# Editing a minibinder against a DUF4177 domain-containing protein

The target is a DUF4177 domain-containing protein from Flavobacteriaceae: MEYKVIPFAAHIDHKTGSSNNVALQLEQIINKYNQDGWTYIRMETISNNVASDAGCFGLGAKPGFTVVSNMLVFKK

The starting binder has 84 residues: GEPTAKEILADPELLQEAMAEAYAEFLEEIDDAPEPGQRYKINLKAYKRGGDYFLDFELTLVDEEGEPVPIPYSYREFRFRLRN

Predicted starting complex, target first:
């Protein structure tokens, strides 16, 4: 079973604030991958806690941070 | 050509792509999906060992309220090698 994960960053214009725009962007991506034989399963919101450097890459004593990423999951 | 581990960790878009690839490999290994209303919470840690760079994913399954769900398929860590 093969999986493909695509990061999804929707553009939301605060002045027009349309959920339809986000849905259209999502639909276009899903249709694109469907044409290549991929079946859309779900979108997962993943919270990424990037730890401060305690022995990694010599990044110094930066505080850790959290990044929220939307991931589209496809299955073939 | 391909980005180094240092370049990936310094660029949010490259990091996001590396995370997506690592998550796809994780899903292929467990071949499982959360139940409706559940999601993975992912912790990311980067480190160097033996001249190689690694990206560790610690995954916790949580419910809609963010509470941990005890399930047999929840991995605590899932390691990927980043290219030098």
């Amino acid at each position: 079973m093969e999986y493909k994960v695509i990061p999804f960053a929707a553009h939301i214009d605060h002045k027009t604030g349309s959920s339809n725009n986000v849905a259209l962007q999502l639909e276009q991506i899903i249709n694109k991958y469907n044409q290549d034989g991929w079946t859309y399963i779900r979108m997962e919101t993943i919270s990424n806690n990037v730890a401060s450097d305690a022995g990694c890459f010599g990044l110094g004593a930066k505080p850790g941070f959290t990044v929220v990423s939307n991931m589209l999951v496809f299955k073939k | 050509g391909e980005p180094t581990a240092k370049e990936i960790l310094a660029d949010p878009e490259l990091l996001q792509e590396a995370m997506a690839e690592a998550y796809a490999e994780f899903l292929e290994e467990i071949d499982d999906a959360p139940e409706p209303g559940q999601r993975y919470k992912i912790n990311l840690k980067a480190y160097k060992r033996g001249g190689d760079y690694f990206l560790d994913f610690e995954l916790t399954l949580v419910d809609e309220e963010g509470e941990p769900v005890p399930i047999p398929y929840s991995y605590r860590e899932f390691r990927f090698r980043l290219r030098n």

The site lies mostly on the target's β-strands. Binder helix 2 rests on a largely hydrophobic surface that includes target Y3, V5, P7, I46 and M71, while binder strand 1 pairs with the backbone of target S47 and N49.

All structures and binding effects described here are computed, not measured. Each design is compared with the parent sequence, meaning the best one so far. Edited positions always belong to the binder.

## L to F at position 9, A to D at position 33

This design's predicted affinity for the target increases. Neither L9 nor F9 makes steady contact here, but D33, in a loop, gains a hydrogen bond to target Y3 and salt bridges to target R42 and K75. This charge pairing, unavailable to alanine, is a plausible reason, although the edits are not tested apart. Both carry forward.

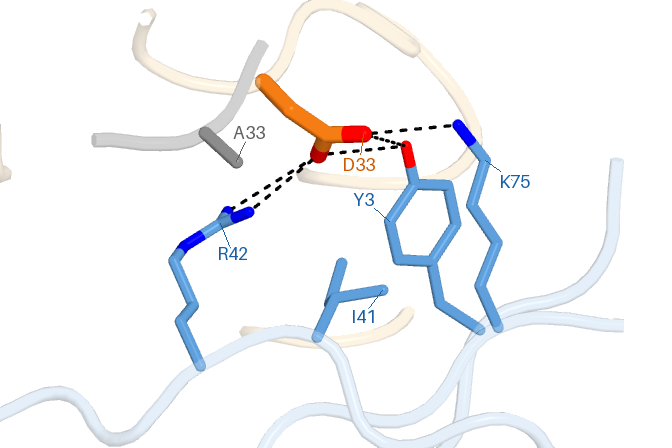
A to D at position 33 is shown with the old side chain gray, the new one orange, and target Y3, R42 and K75 blue. These views use one predicted model apiece and draw its polar contacts as dashes; the text follows the consensus of the predictions, so the two can differ.

## L to A at position 44, A to S at position 46

These strand 1 edits are predicted to outperform the parent sequence. A44 keeps the backbone pairing but gives up leucine's contact with target I46. Where A46 only grazes target N48, S46 hydrogen-bonds to it and pairs with the backbone of target N49 and A51. Together the edits may let the strands pair over a longer stretch, and both are kept.

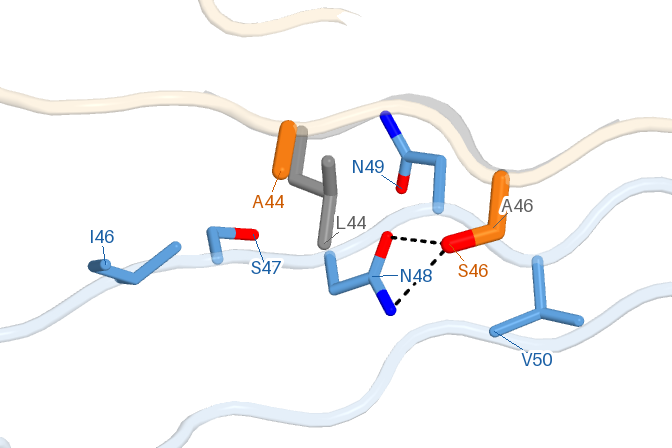
L to A at position 44 and A to S at position 46 appear beside target I46 through V50, with the old binder laid onto the new pose.

## L to S at position 15, A to T at position 44

Per the model, these edits probably lower affinity. In helix 2, S15 loses leucine's contact with target V50, while T44 gains packing against target I46 and a hydrogen bond to target N48. The lost hydrophobic contact may outweigh those gains. The parent sequence stands.

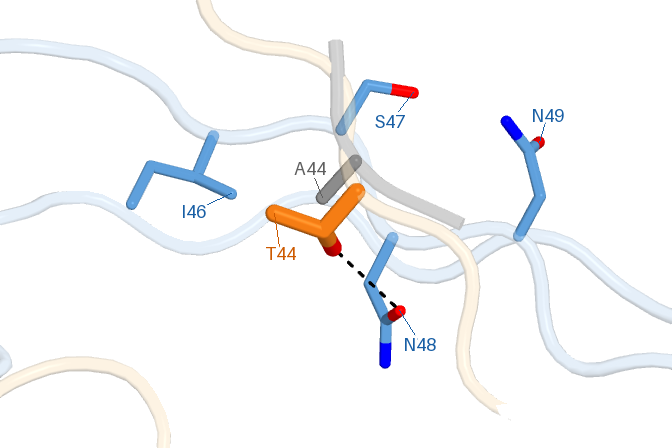
A to T at position 44 is shown with target I46 through N49.

## A to Y at position 20, E to Y at position 28

This form of the binder is predicted to grip far less tightly and is dropped. Y20 meets the same target residues as alanine, V5, P7 and M71, but its helix 2 neighbours Q16 and M19 lose contacts, suggesting that the ring wedges the helix outward. Y28 touches target M1 but loses glutamate's hydrogen bond to the target Y3 backbone.

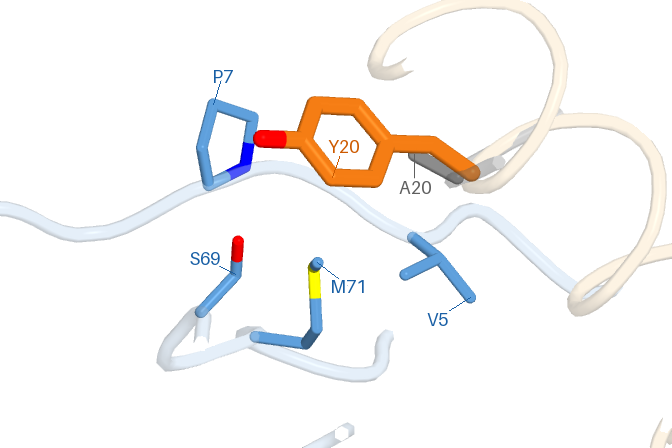
A to Y at position 20 is shown with target V5, P7, S69 and M71.

## A to L at position 44, F to M at position 57

This design probably binds worse, according to the prediction. L44 regains contact with target I46, while M57, in strand 2, loses phenylalanine's faint touch there. Binder L15 and D33 also lose packing, so leucine's bulk may shift the fit. Neither edit is kept.

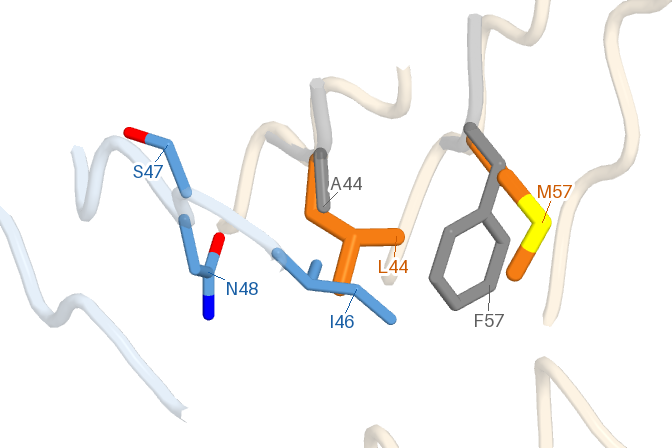
A to L at position 44 and F to M at position 57 appear with target I46, S47 and N48.

## Y to F at position 23, S to G at position 46

The predicted effect of these edits is to weaken binding. Each removes a hydroxyl: F23, in helix 2, keeps its packing but loses the hydrogen bond to target E44, and G46 keeps its backbone bonds but loses the side-chain bond to target N48. Either loss could matter, as could glycine's flexibility. Both edits are discarded.

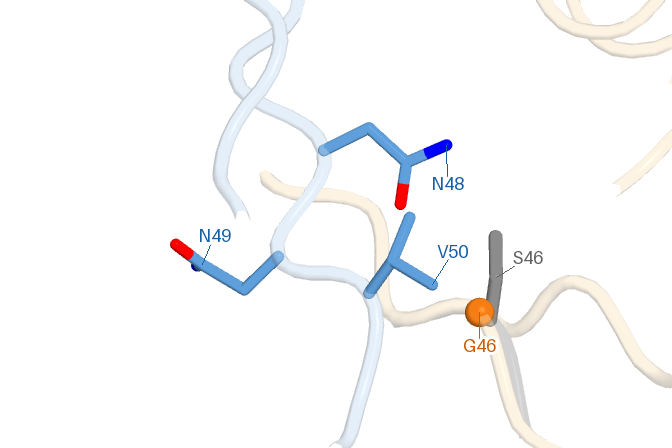
S to G at position 46 is shown with target N48, N49 and V50.

## A to W at position 20, Y to A at position 40

Predicted affinity decreases sharply, and the design is dropped. No reliable bound arrangement emerges, so only the old contacts offer clues. Tryptophan probably overfills alanine's space against target V5, P7 and M71, while A40 lacks the strand 1 ring that rests on target R42 and E44.

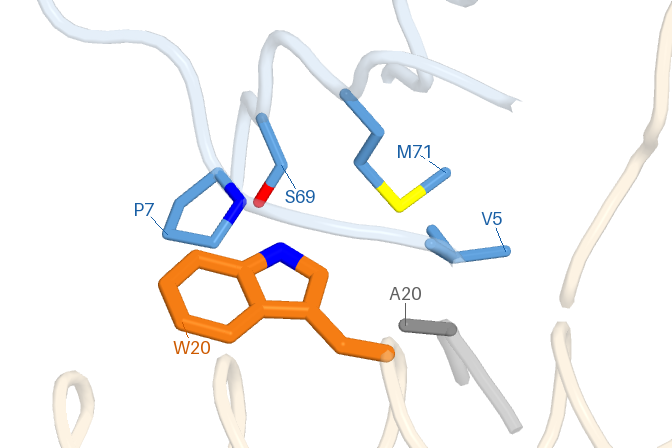
A to W at position 20 is shown with target V5, P7, S69 and M71.

## L to Q at position 15, D to Y at position 31

This pair underperforms the parent sequence in the prediction and is set aside. Q15 still touches target V50 and adds contacts with target N48 and F65. Y31 loses aspartate's marginal contacts, and nearby binder D33 loses its salt bridge to target R42, suggesting a disturbed loop.

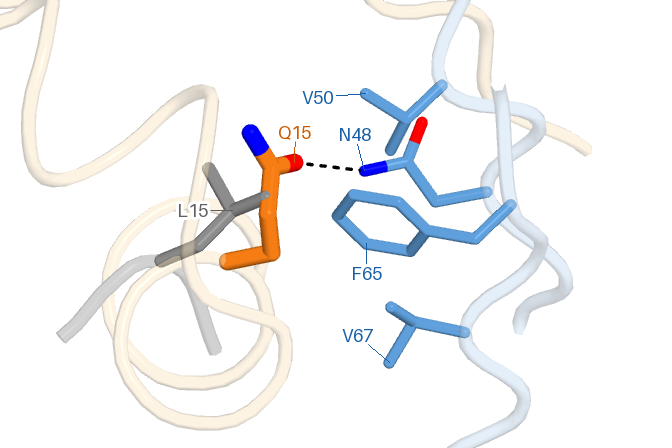
L to Q at position 15 is shown with target N48, V50, F65 and V67.

## M to K at position 19, D to E at position 33

The model indicates that these edits probably reduce affinity. K19 hydrogen-bonds to target N48 but gives up methionine's packing against target I46 and M71, a surface ill suited to a charge. E33 preserves the salt bridges, yet loses aspartate's packing against target Y3 and R42. Neither edit carries forward.

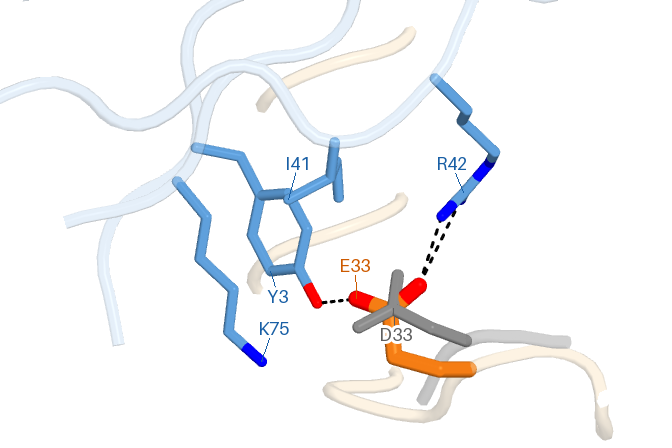
D to E at position 33 is shown with target Y3, R42 and K75.

## E to D at position 28, N to D at position 43

This binder is expected to grip about as tightly as the parent sequence, which stays. The shorter D28 loses target E2 but still hydrogen-bonds to the target Y3 backbone. Position 43, in strand 1, only brushes target S47 with either residue, which may explain its tolerance.

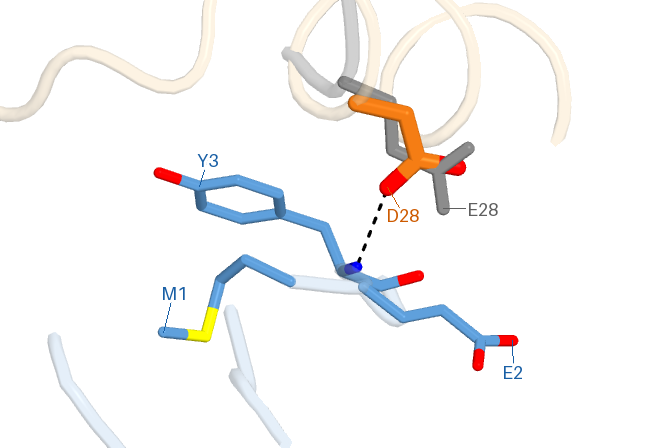
E to D at position 28 is shown with target M1, E2 and Y3.

## D to M at position 33, K to S at position 45

As modelled, this design probably binds worse and is not kept. M33 lies against target Y3, I41 and R42 but cannot form aspartate's salt bridges. That seems the likelier cost, since position 45 hardly meets the target before or after.

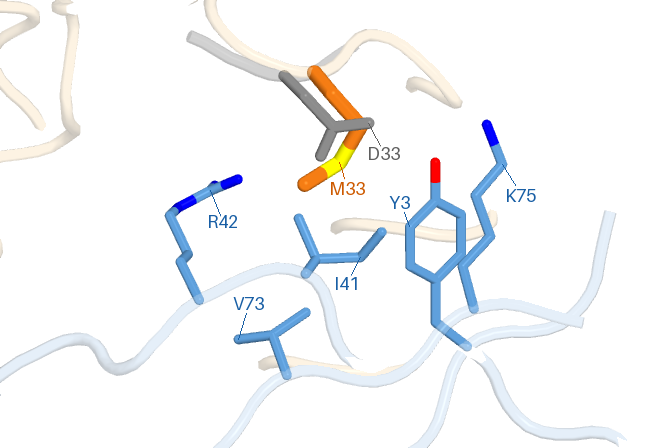
D to M at position 33 is shown with target Y3, I41, R42 and K75.

## A to V at position 20, L to Y at position 27

These helix 2 edits greatly weaken predicted binding, and the binder cannot be placed with confidence. Branched valine may crowd alanine's space, and tyrosine may not fit where leucine meets target Y3 and V73. The parent sequence remains.

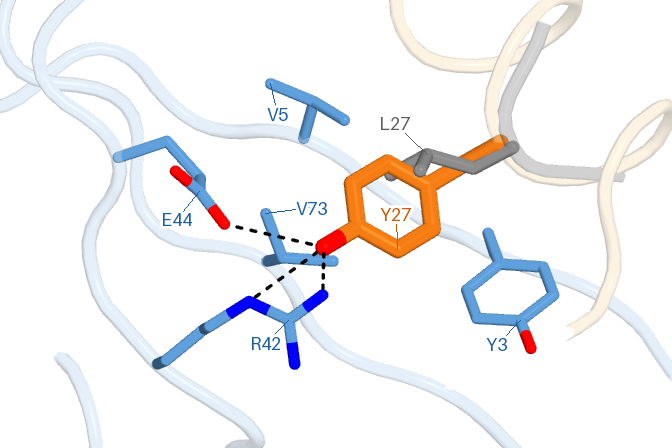
L to Y at position 27 is shown with target Y3, V5, R42, E44 and V73.

## Y to L at position 23, A to V at position 44

Predicted affinity is roughly maintained. L23 loses tyrosine's hydrogen bond to target E44 but contacts target V5 and M71, while V44 keeps the strand pairing and reaches target I46. New hydrophobic packing may offset the losses. The parent sequence is retained.

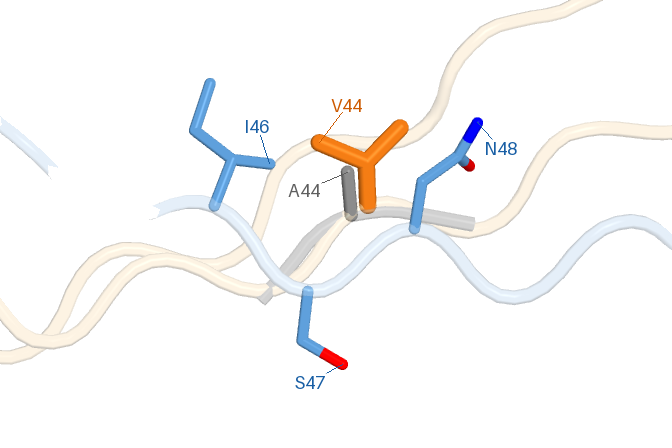
A to V at position 44 is shown with target I46, S47 and N48.

## E to K at position 28, D to E at position 31

In predicted binding, this pair about matches the parent sequence and does not replace it. K28 loses the hydrogen bond to the target Y3 backbone, while E31 settles against target M1, which aspartate only grazes. Tolerance of a charge reversal suggests that position 28 contributes little.

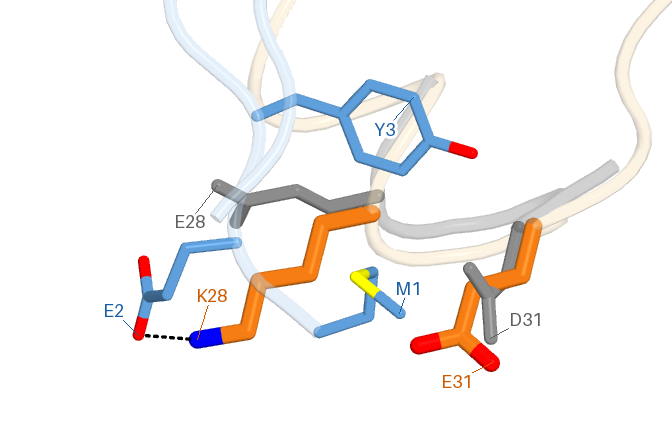
E to K at position 28 and D to E at position 31 appear with target M1, E2 and Y3.

## D to I at position 33, S to W at position 46

Per the model, affinity probably falls. I33 touches target Y3 and I41 but forms no salt bridges. W46 still pairs with target N49 but loses the bonds to target N48 and A51. Both edits trade polar interactions for bulk, and neither is kept.

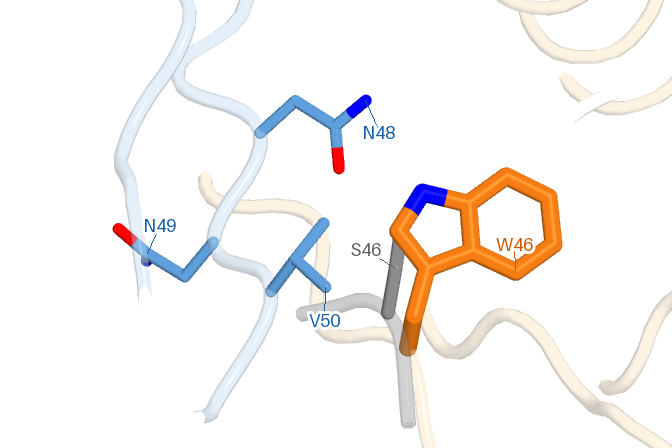
S to W at position 46 is shown with target N48, N49 and V50.

## D to E at position 31, I to M at position 42

This form is predicted to hold the target less tightly and is dropped. Position 31 remains peripheral. M42 keeps its backbone bond to target S47 and contact with target I46, but loses target E44. Isoleucine's branched, strand-favoring shape may fit here better.

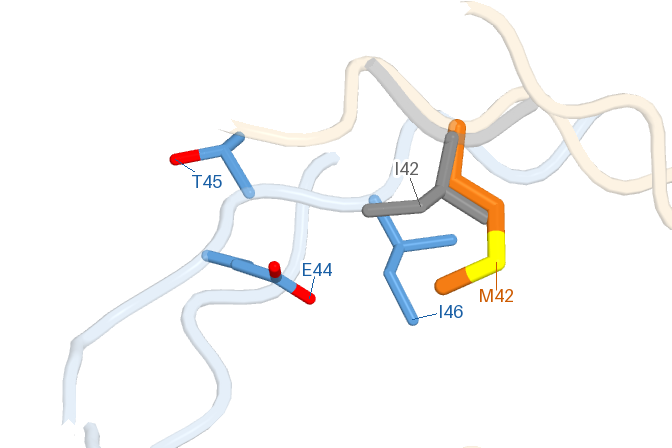
I to M at position 42 is shown with target E44, T45 and I46.

## A to Q at position 24, I to H at position 42

This design is predicted to bind far worse, with no dependable pose to inspect. Glutamine may crowd the spot where A24, in helix 2, meets target Y3 and V5, and polar histidine may suit target I46 poorly. The parent sequence stands.

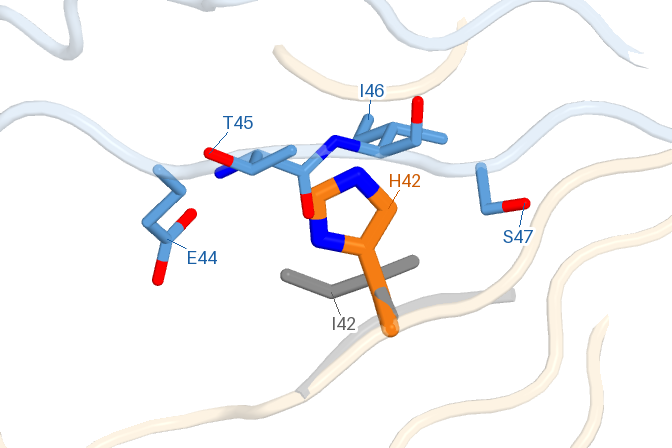
I to H at position 42 appears with target E44 through S47, the variant laid onto the earlier design's pose.

## D to E at position 33, S to A at position 46

The computed effect of these edits is weaker binding, so both are discarded. E33 again keeps the salt bridges but loses packing, and A46 keeps the strand pairing but loses its bonds to target N48. The right charge and backbone pairing appear insufficient without the side-chain fit.

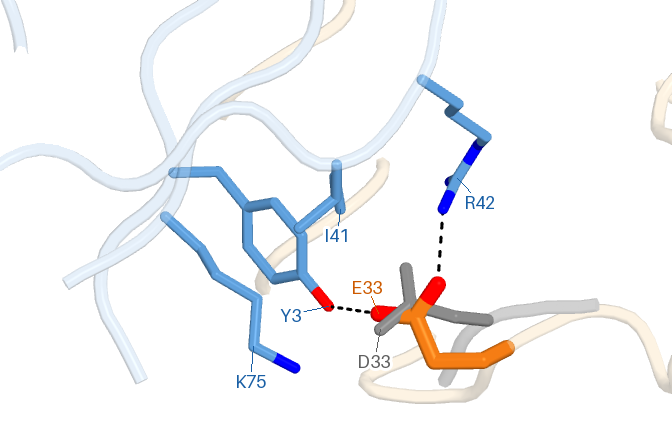
D to E at position 33 is shown with target Y3, I41, R42 and K75.

## Y to H at position 23, F to K at position 80

This design's predicted affinity increases. H23 preserves tyrosine's packing and hydrogen bond to target E44, and also reaches target M71. Position 80, in strand 3, has no stable target contact either way. The smaller ring may fit better, but binder Q16 and M19 lose some packing, so the contacts do not fully explain the gain. Both edits are kept.

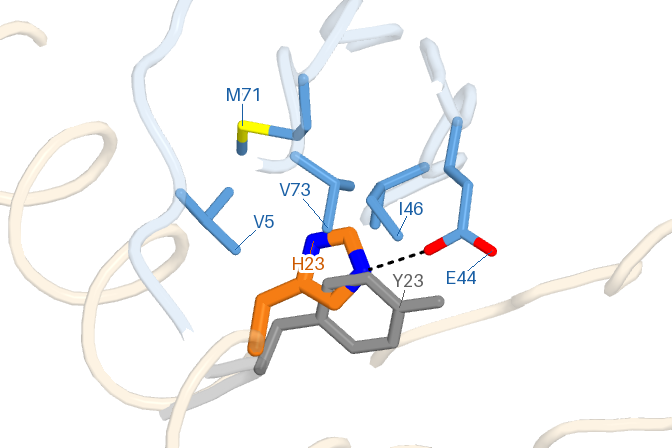
Y to H at position 23 is shown with target V5, E44, I46 and M71.

## The final sequence and what the target favors

The best design overall carries F9, H23, D33, A44, S46 and K80, and is predicted to bind far better than the start, with a confidently modelled interface.

Its sequence is: GEPTAKEIFADPELLQEAMAEAHAEFLEEIDDDPEPGQRYKINAKSYKRGGDYFLDFELTLVDEEGEPVPIPYSYREFRKRLRN

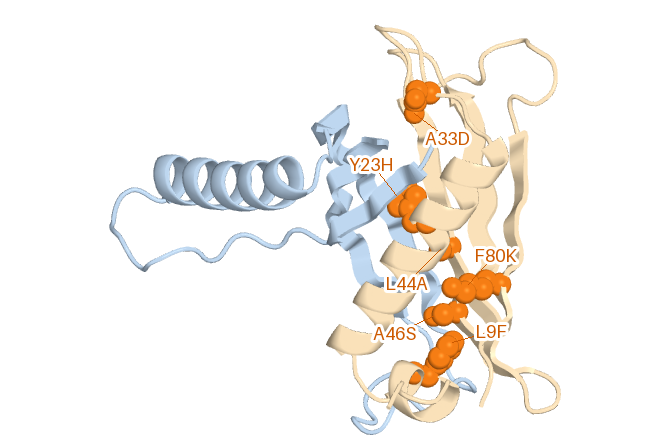
The final complex shows the target in pale blue and the binder in pale orange, with side chains that differ from the start as orange spheres.

The predictions favor a helix lying close against the target's hydrophobic surface, with small alanines at binder positions 20 and 24 and nonpolar residues at 15, 19 and 27. Position 23 does best with histidine, a compact ring that hydrogen-bonds to target E44. In the loop, position 33 favors aspartate, a short acid facing target Y3, R42 and K75. Along the paired strand, the preferred binder residues are I42, a compact residue such as alanine or valine at 44, and S46, whose hydroxyl meets target N48. Positions 28 and 43 appear more permissive.

Because the edits come in pairs, these individual preferences are inferences. The predictions argue most strongly against added bulk beneath the helix, and also against replacing the aspartate at 33, the isoleucine at 42 or the serine at 46.